Side-chain substitutions in a nanobody against ribosomal protein bL17

The target is large ribosomal subunit protein bL17 from Syntrophomonas wolfei subsp. wolfei.

Target sequence: MSYRRLGLRSDHRRSVLRNSVTSLLKEEKISTTETRAKEIKRLTEKMITLGKRGDLHARRQAAAYIMSDEVVQKLFSDIAARYEERNGGYTRLVKTGYRKGDGAPMVMIELVE

Starting nanobody, numbered sequentially rather than by an antibody scheme: EVQLVESGGGLVQAGGSLRLFCAASGFTYDLLYWAWLRQAPGKRREWVALINSDGETKYAKSVKDRFTISRDNAKNTVSLQMNSLKPEDTAIYFCAKRDFDGDSVKRSWGQGTQVTVSS

In silico complex, binder last:
Amino acid sequence: MSYRRLGLRSDHRRSVLRNSVTSLLKEEKISTTETRAKEIKRLTEKMITLGKRGDLHARRQAAAYIMSDEVVQKLFSDIAARYEERNGGYTRLVKTGYRKGDGAPMVMIELVE
Amino acid sequence: EVQLVESGGGLVQAGGSLRLFCAASGFTYDLLYWAWLRQAPGKRREWVALINSDGETKYAKSVKDRFTISRDNAKNTVSLQMNSLKPEDTAIYFCAKRDFDGDSVKRSWGQGTQVTVSS
């Protein structure tokens, strides 16, 4: 019981994070809860670092995580190009208020210009 | 292996236009993107524009709607049309080409061409 619940919750959490990172790279701006935002930021910046490396190993790592081949292509041929001369700090968080219903604090994550 | 040569830089008055060109020679790899970057005195080199293998273009906010990047695959060239130039556009402009050889990214840089915009 407990083991199955933890495993299912872990798989669900991983899926939510992968979807969010994929969406952020695709749309360059997403809204999420503050709780998730730090991890999405970390993972997205890891993906951008892979894009800047650009080699076959980095492409395979990014493709294993990102849920869309189109977004992987965008990462390596577009997004990474913008940050070639920057070391870190590729995303920022902006507080946007609270979600109706449960009052969860909300943020917007966006790719830095 | 891949060599890039920029041209078209010079002195121009504010409000004027220039067109930069960059030609690649040497081995041909699978194009990832062409980019233009610039370095103003005392500042870091910064990204200006890119055009990728699908022909999609992106621009830095400071130059959007004033600059246009384009390429000619047959001639292996990229150009940057710069309109409505401002003194803050003064910089050395670098052409960059990024290619994929099936294993790694090949990174090529031009020597840079000076653009000076007087007020």
């Amino acid at each position: 019981m407990s083991y199955r619940r933890l495993g299912l919750r872990s798989d669900h959490r991983r899926s939510v994070l992968r979807n969010s990172v994929t969406s952020l790279l695709k749309e360059e701006k997403i809204s999420t809860t503050e709780t998730r935002a730090k991890e999405i930021k970390r993972l997205t910046e890891k993906m951008i670092t892979l894009g800047k490396r650009g080699d076959l190993h980095a492409r395979r790592q990014a493709a294993a995580y990102i849920m869309s081949d189109e977004v992987v292509q965008k990462l390596f041929s577009d997004i990474a190009a913008r940050y070639e001369e920057r070391n870190g700090g590729y995303t920022r968080l902006v507080k946007t208020g609270y979600r109706k219903g449960d009052g969860a604090p909300m943020v917007m994550i966006e790719l830095v210009e | 292996e891949v060599q890039l040569v920029e041209s078209g830089g010079g002195l121009v008055q504010a409000g004027g236009s220039l067109r930069l060109f960059c030609a690649a020679s040497g081995f041909t790899y699978d194009l990832l993107y062409w980019a233009w970057l610039r370095q103003a005195p005392g500042k870091r080199r910064e990204w200006v524009a890119l055009i990728n293998s699908d022909g999609e273009t992106k621009y830095a906010k400071s130059v959007k709607d004033r600059f246009t990047i384009s390429r000619d695959n047959a001639k292996n060239t990229v150009s940057l049309q710069m309109n409505s130039l401002k003194p803050e556009d003064t910089a050395i402009y670098f052409c960059a080409k990024r290619d994929f050889d099936g294993d790694s990214v090949k990174r090529s840089w031009g020597q840079g061409t000076q653009v000076t915009v007087s007020s």

Every structure and every effect on binding described here is computed, not measured.

Round 1. F100Y with R107E is likely a major setback. In the starting binder's CDR3, F100 rests against target R59, while R107 hydrogen-bonds to the backbone of target K52 and R53 and forms a salt bridge with target E84. The variant cannot be placed reliably. Glutamate would plausibly forfeit those bonds and repel E84, although the two substitutions are not separated. The starting design remains the incumbent.

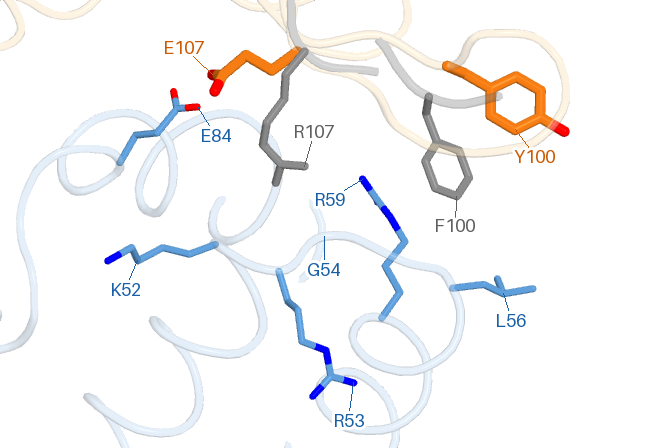
R107E and F100Y overlaid on the earlier pose, with old side chains gray, new ones orange, and target residues, including K52, R59 and E84, blue. Each close-up shows one of several predicted models, with close polar atoms joined by dashes; the discussion ignores those that don't recur across predictions.

Round 2. Grafting N52D and F100Y onto the incumbent greatly loosens its predicted grip. Binder N52, in CDR2, only grazes target S77, and no dependable model shows the new contacts. An aspartate might be unwelcome so near the acidic target D78. Neither substitution is kept.

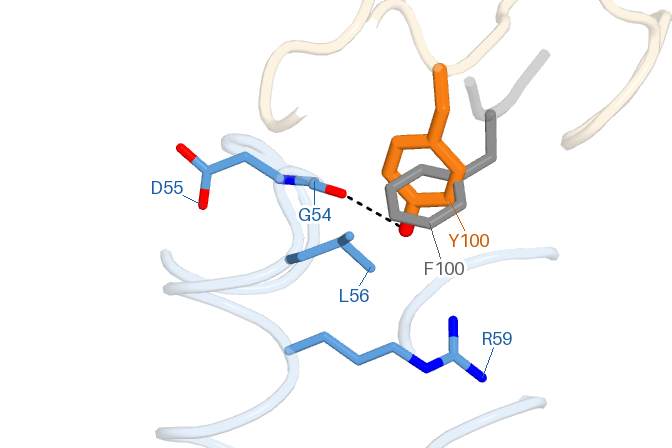
F100Y with target G54, D55, L56 and R59.

Round 3. With F100W and R107Q, predicted binding gets much worse, and the binding geometry becomes uncertain. Tryptophan needs more room beside target R59, and neutral glutamine cannot reproduce the salt bridge to target E84. Either could be responsible, and the incumbent stands.

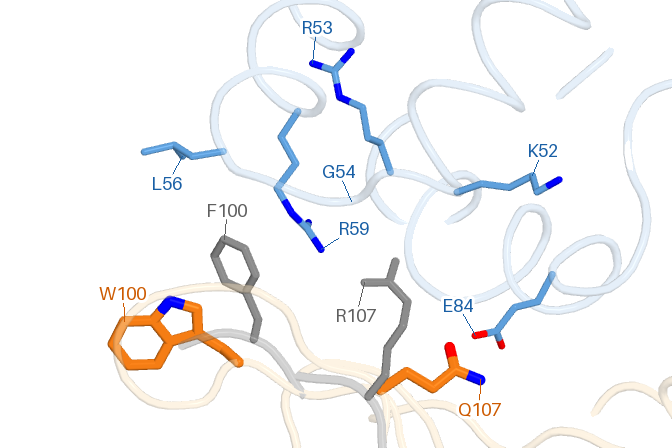
F100W and R107Q overlaid on the earlier pose, near target K52, R53, R59 and E84.

Round 4. K58R with F100Y appears beneficial to modelled binding. In CDR2, R58 keeps the lysine's packing against target D78 and adds a salt bridge to it, though it still lies near the positive target R82. Binder Y100 trades packing against target R59 for a hydrogen bond, bonds to the backbone of target G54, and rests on target D55 and L56. Elsewhere, binder R45 forms a salt bridge with target E85, and binder N52 settles against target S77. F100Y also occurs in two losing pairs, so its value may depend on its partner. This variant becomes the incumbent.

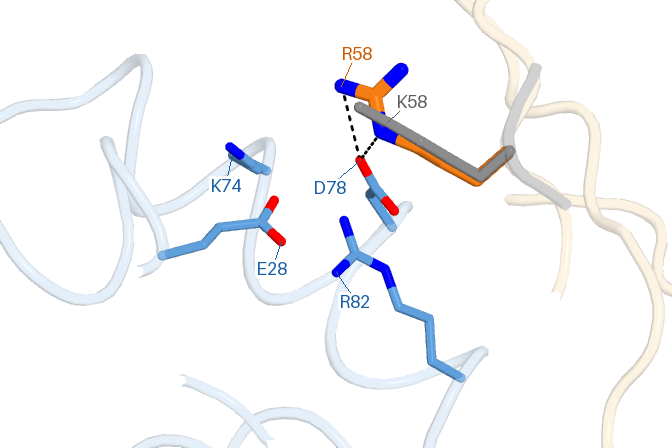
K58R with target K74, D78 and R82.

Round 5. Y33F with Y100L is likely a severe setback. In CDR1, phenylalanine preserves the packing against target S77 and A81 but lacks the hydroxyl that bonds to target E84. Leucine gives up both hydrogen bonds and the packing of binder Y100, merely brushing target G54. Both losses may contribute, and the pair is discarded.

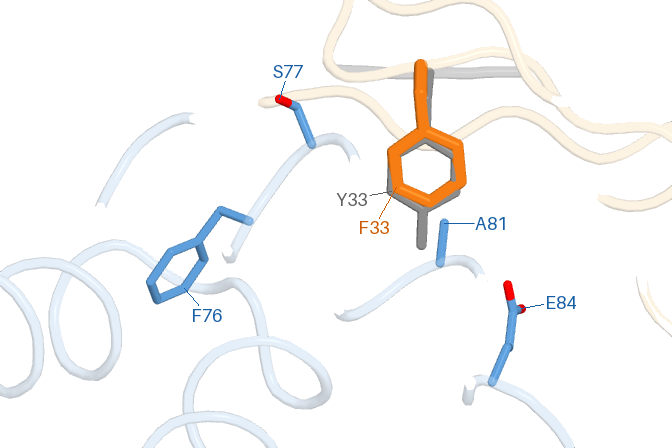
Y33F with target F76, S77, A81 and E84.

Round 6. Adding Y33D and V105A to the incumbent sharply weakens its computed hold, leaving no trustworthy pose. Aspartate removes the ring lying on target S77 and A81 and would put negative charge near target E84, a plausible penalty. Alanine shortens the CDR3 side chain that meets target G54. The incumbent is unchanged.

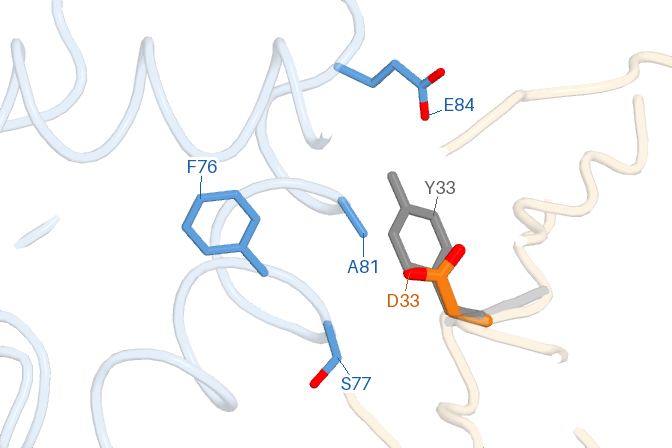
Y33D overlaid on the earlier pose, near target S77, A81 and E84.

Round 7. When it comes to Y33I and L50W, expected binding gets far worse. Isoleucine cannot supply the tyrosine's hydrogen bond to target E84, and tryptophan may crowd the spot where CDR2 residue L50 meets target D78. Without a reliable structure these remain conjectures. Both substitutions are dropped.

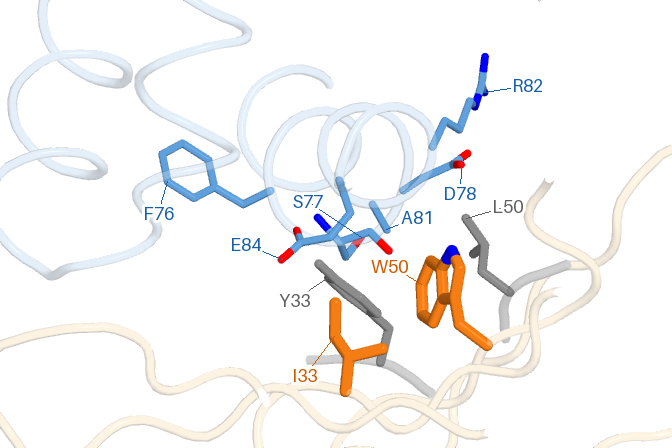
Y33I and L50W with target S77, D78, A81 and E84.

Round 8. N52R with R107Q appears detrimental to predicted binding. Binder R52 gains a hydrogen bond to target S77 and extends its packing to target D78. Binder Q107, however, loses the backbone bonds to target K52 and R53 and scarcely reaches target E84. Although binder R98 picks up a bond to target K52, framework residues L37 and R45 lose their contacts with target E85. The losses seem to outweigh the gains, and the incumbent stays.

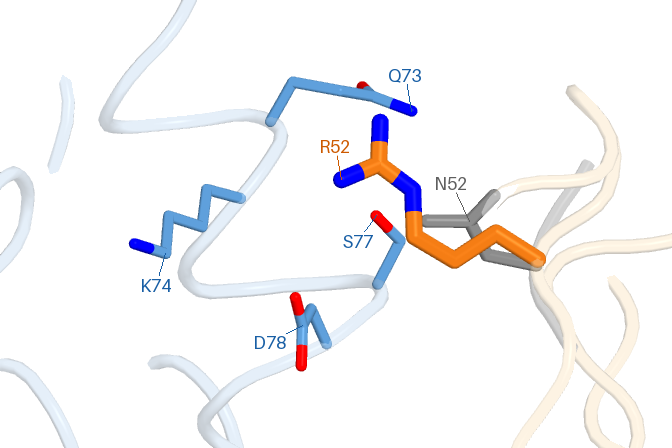
N52R with target Q73, K74, S77 and D78.

Round 9. L50D with R107Y is likely a large step backward, and the complex cannot be modelled with confidence. Aspartate would replace leucine's packing against target D78 with a meeting of like charges. Tyrosine lacks the multiple hydrogen-bond donors that suit arginine to the backbone of target K52 and R53. Neither is retained.

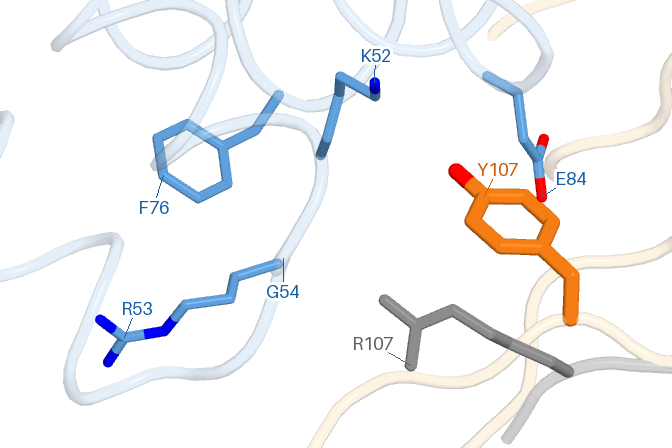
R107Y overlaid on the earlier pose, near target K52, R53 and E84.

Round 10. Grafting S53T and G102L onto the incumbent greatly loosens its modelled grip. Binder S53 in CDR2 and G102 in CDR3 only skim target Q73 and L56, respectively, and the variant has no dependable pose, so contacts do not explain the result. Glycine may permit a loop shape that leucine resists. The pair is set aside.

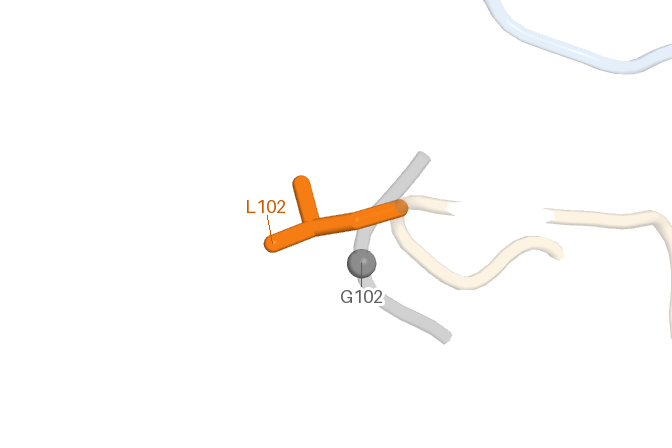
G102L, with no target residue close enough to be drawn.

Round 11. With D54N and S104T, predicted binding stays about where it was. Before and after, binder position 54 in CDR2 lightly touches target Q73, and position 104 in CDR3 lightly touches target D55. Conservative changes at such marginal contacts seem to matter little here. The incumbent keeps its place.

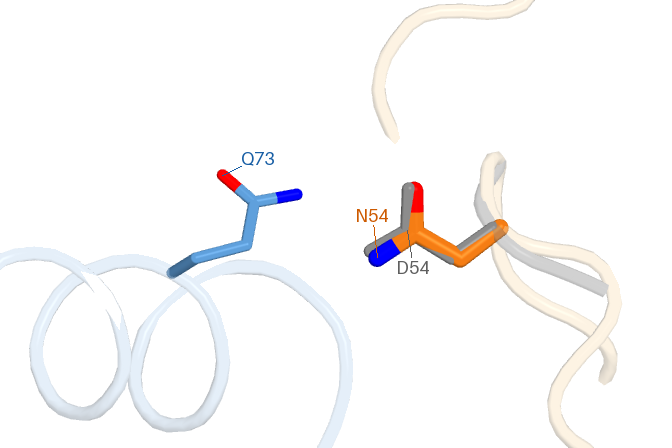
D54N with target Q73.

Round 12. Y33F with S53D appears highly detrimental to computed binding, and no credible pose emerges. Phenylalanine again removes the hydroxyl that bonds to target E84, while aspartate brings a charge near target Q73. The parallel with round 5 suggests that the hydroxyl is useful, though neither round isolates it. Both substitutions are rejected.

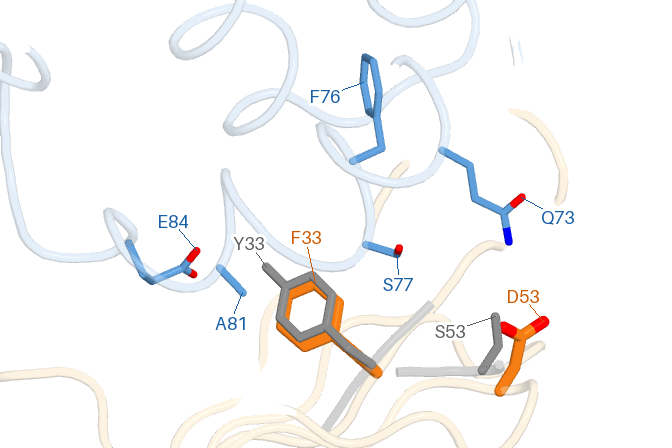
Y33F and S53D with target Q73, S77, A81 and E84.

Round 13. Y33K with R58K is likely a serious setback. The new contacts are uncertain, but a flexible lysine is probably a poor replacement for the flat ring on target S77 and A81. R58K also restores a residue that made no salt bridge to target D78 in the starting design. The incumbent holds.

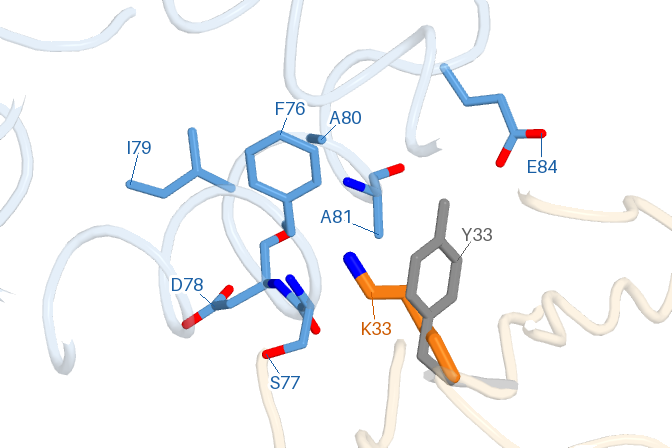
Y33K overlaid on the earlier pose, near target S77, D78, A81 and E84.

Round 14. Introducing Y33W and V105A greatly improves the incumbent's predicted grip. Binder W33 gives up the hydrogen bond to target E84 but spreads across target S77, A81 and E84, along one face of a helix. Binder A105 lies against target D55 as well as G54. Binder L32 gains packing against target F76, and binder N52 and R98 gain bonds to the backbone of target S77 and K52, respectively. Lost are the salt bridges of binder R45 and R98 and the bond from binder R107 to target R53. A broader ring and a smaller loop residue may together seat the nanobody better. This variant is the new incumbent.

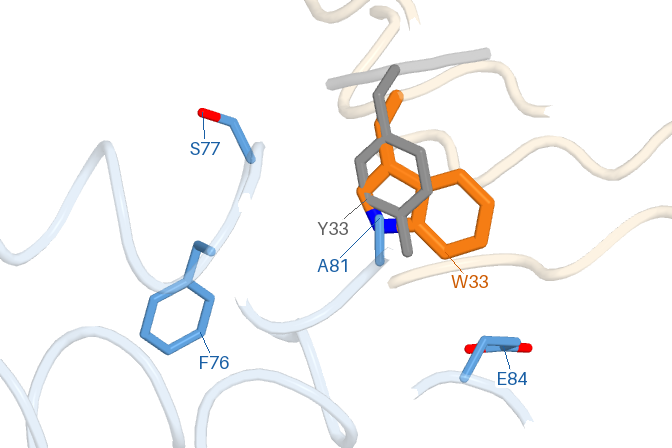
Y33W with target F76, S77, A81 and E84.

Round 15. As for W33Y with D54N, modelled binding gets much worse. Tyrosine covers target S77 and A81 but not E84. Binder D54 hydrogen-bonds to target Q73 in this incumbent, whereas asparagine hardly reaches it, so D54N cannot be presumed harmless from round 11. Binder N52 loses its bond to the backbone of target S77, binder W109 leaves target E84, and binder R58 approaches the like-charged target K74. The incumbent is retained.

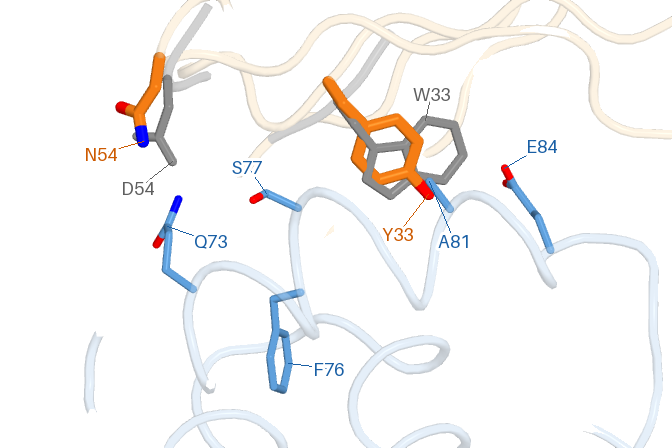
W33Y and D54N with target Q73, S77, A81 and E84.

Round 16. W33Y with D103P appears very harmful to predicted binding. Tyrosine hydrogen-bonds to target E84 instead of packing against it. In CDR3, proline keeps the backbone-to-backbone bond with target L56 but loses the packing there. Binder L32 leaves target F76 and S77, and binder N52 again loses its bond to the S77 backbone. Two costly reversions suggest that tryptophan supports neighboring contacts, although each carries a second substitution. Neither change is adopted.

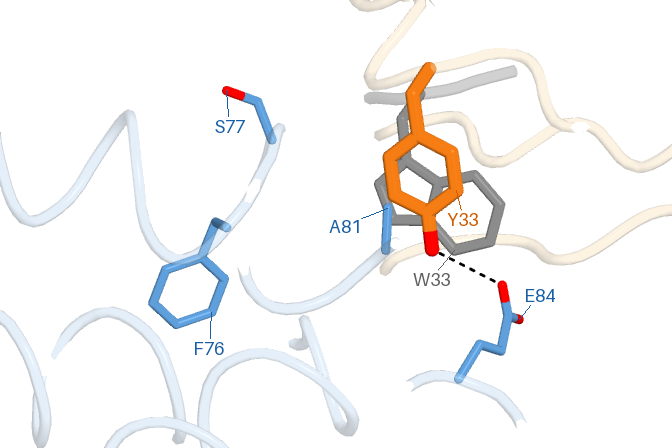
W33Y with target F76, S77, A81 and E84.

Round 17. L50K with R58H is likely a major setback. Both original side chains lie against target D78, and the variant's placement is unresolved. Lysine might seem to complement that acid, but histidine, shorter than arginine and mostly neutral, probably sacrifices the existing salt bridge. The incumbent stands.

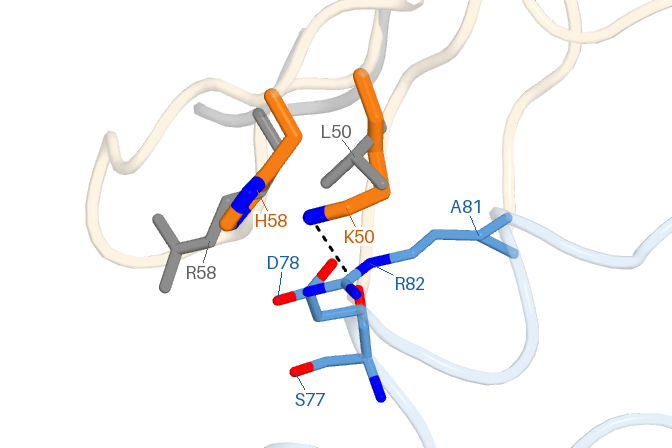
L50K and R58H with target S77, D78, A81 and R82.

Round 18. Grafting N52G and R98N onto the incumbent severely loosens its expected grip, with no reliable complex to inspect. Glycine removes the side chain through which binder N52 packs and hydrogen-bonds at target S77. Asparagine is probably too short to replace CDR3 residue R98 at the backbone of target K52 and R53. The pair is discarded.

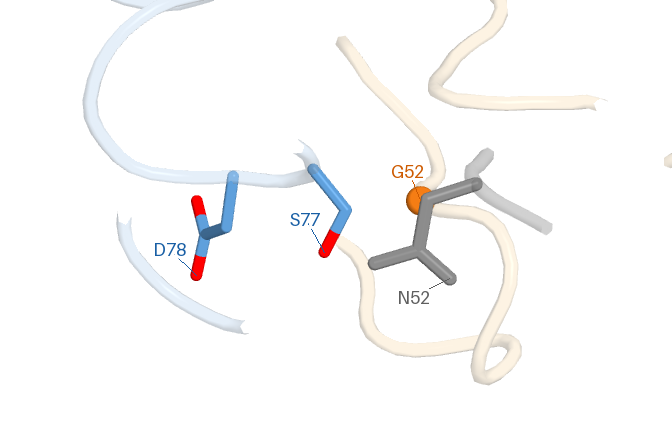
N52G with target S77 and D78.

Round 19. With L50V and Y100K, computed binding gets worse. Valine rests against target A81 instead of D78. Lysine loses the tyrosine's bond to the backbone of target G54 and places positive charge near target R59, a probable repulsion. Binder L32 loses its packing against target S77, and binder N52 its bond to that residue's backbone. Binder E56 no longer sits near the like-charged target D78, but this relief is apparently insufficient, and the incumbent remains.

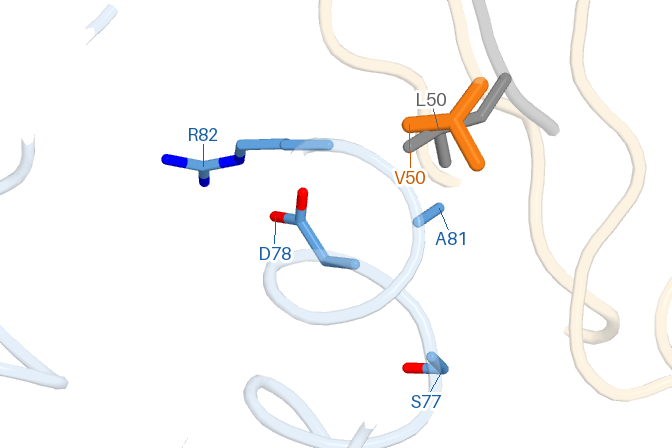
L50V with target S77, D78, A81 and R82.

The best design is that of round 14, which carries Y33W, K58R, F100Y and V105A. Its interface is modelled with confidence, and it is predicted to bind far better than the starting nanobody.

Final sequence: EVQLVESGGGLVQAGGSLRLFCAASGFTYDLLWWAWLRQAPGKRREWVALINSDGETRYAKSVKDRFTISRDNAKNTVSLQMNSLKPEDTAIYFCAKRDYDGDSAKRSWGQGTQVTVSS

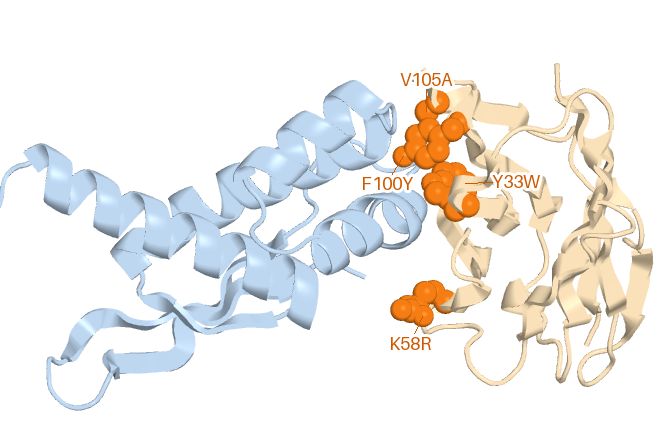
The final complex, with the target pale blue, the binder pale orange, and side chains that differ from the start as orange spheres.

Along the target helix bearing S77, D78 and A81, the predictions favor a binder with a broad tryptophan ring at 33, a medium hydrophobic leucine at 50, a hydrogen-bonding asparagine at 52 and a salt-bridging arginine at 58. Binder L32 adds packing, while binder S53 and D54 bond to target Q73.

Against target residues K52 to L56, they favor a CDR3 that engages the backbone through long arginines at 98 and 107, a tyrosine at 100 and the main chain of D103, with a small alanine at 105 lying alongside. Binder R107 also pairs with target E84, and framework residues L37, R45, W47 and W109 between them cover target R82, E84 and E85.

The predictions disfavor variants with nonaromatic residues at binder position 33, charge or extra bulk at 50, leucine or lysine at 100, leucine at 102, or replacements for the arginines at 58, 98 and 107. New acids near target D78 or E84 also look unpromising. Because every substitution comes with a partner, these preferences are firmer for the combinations than for any single residue.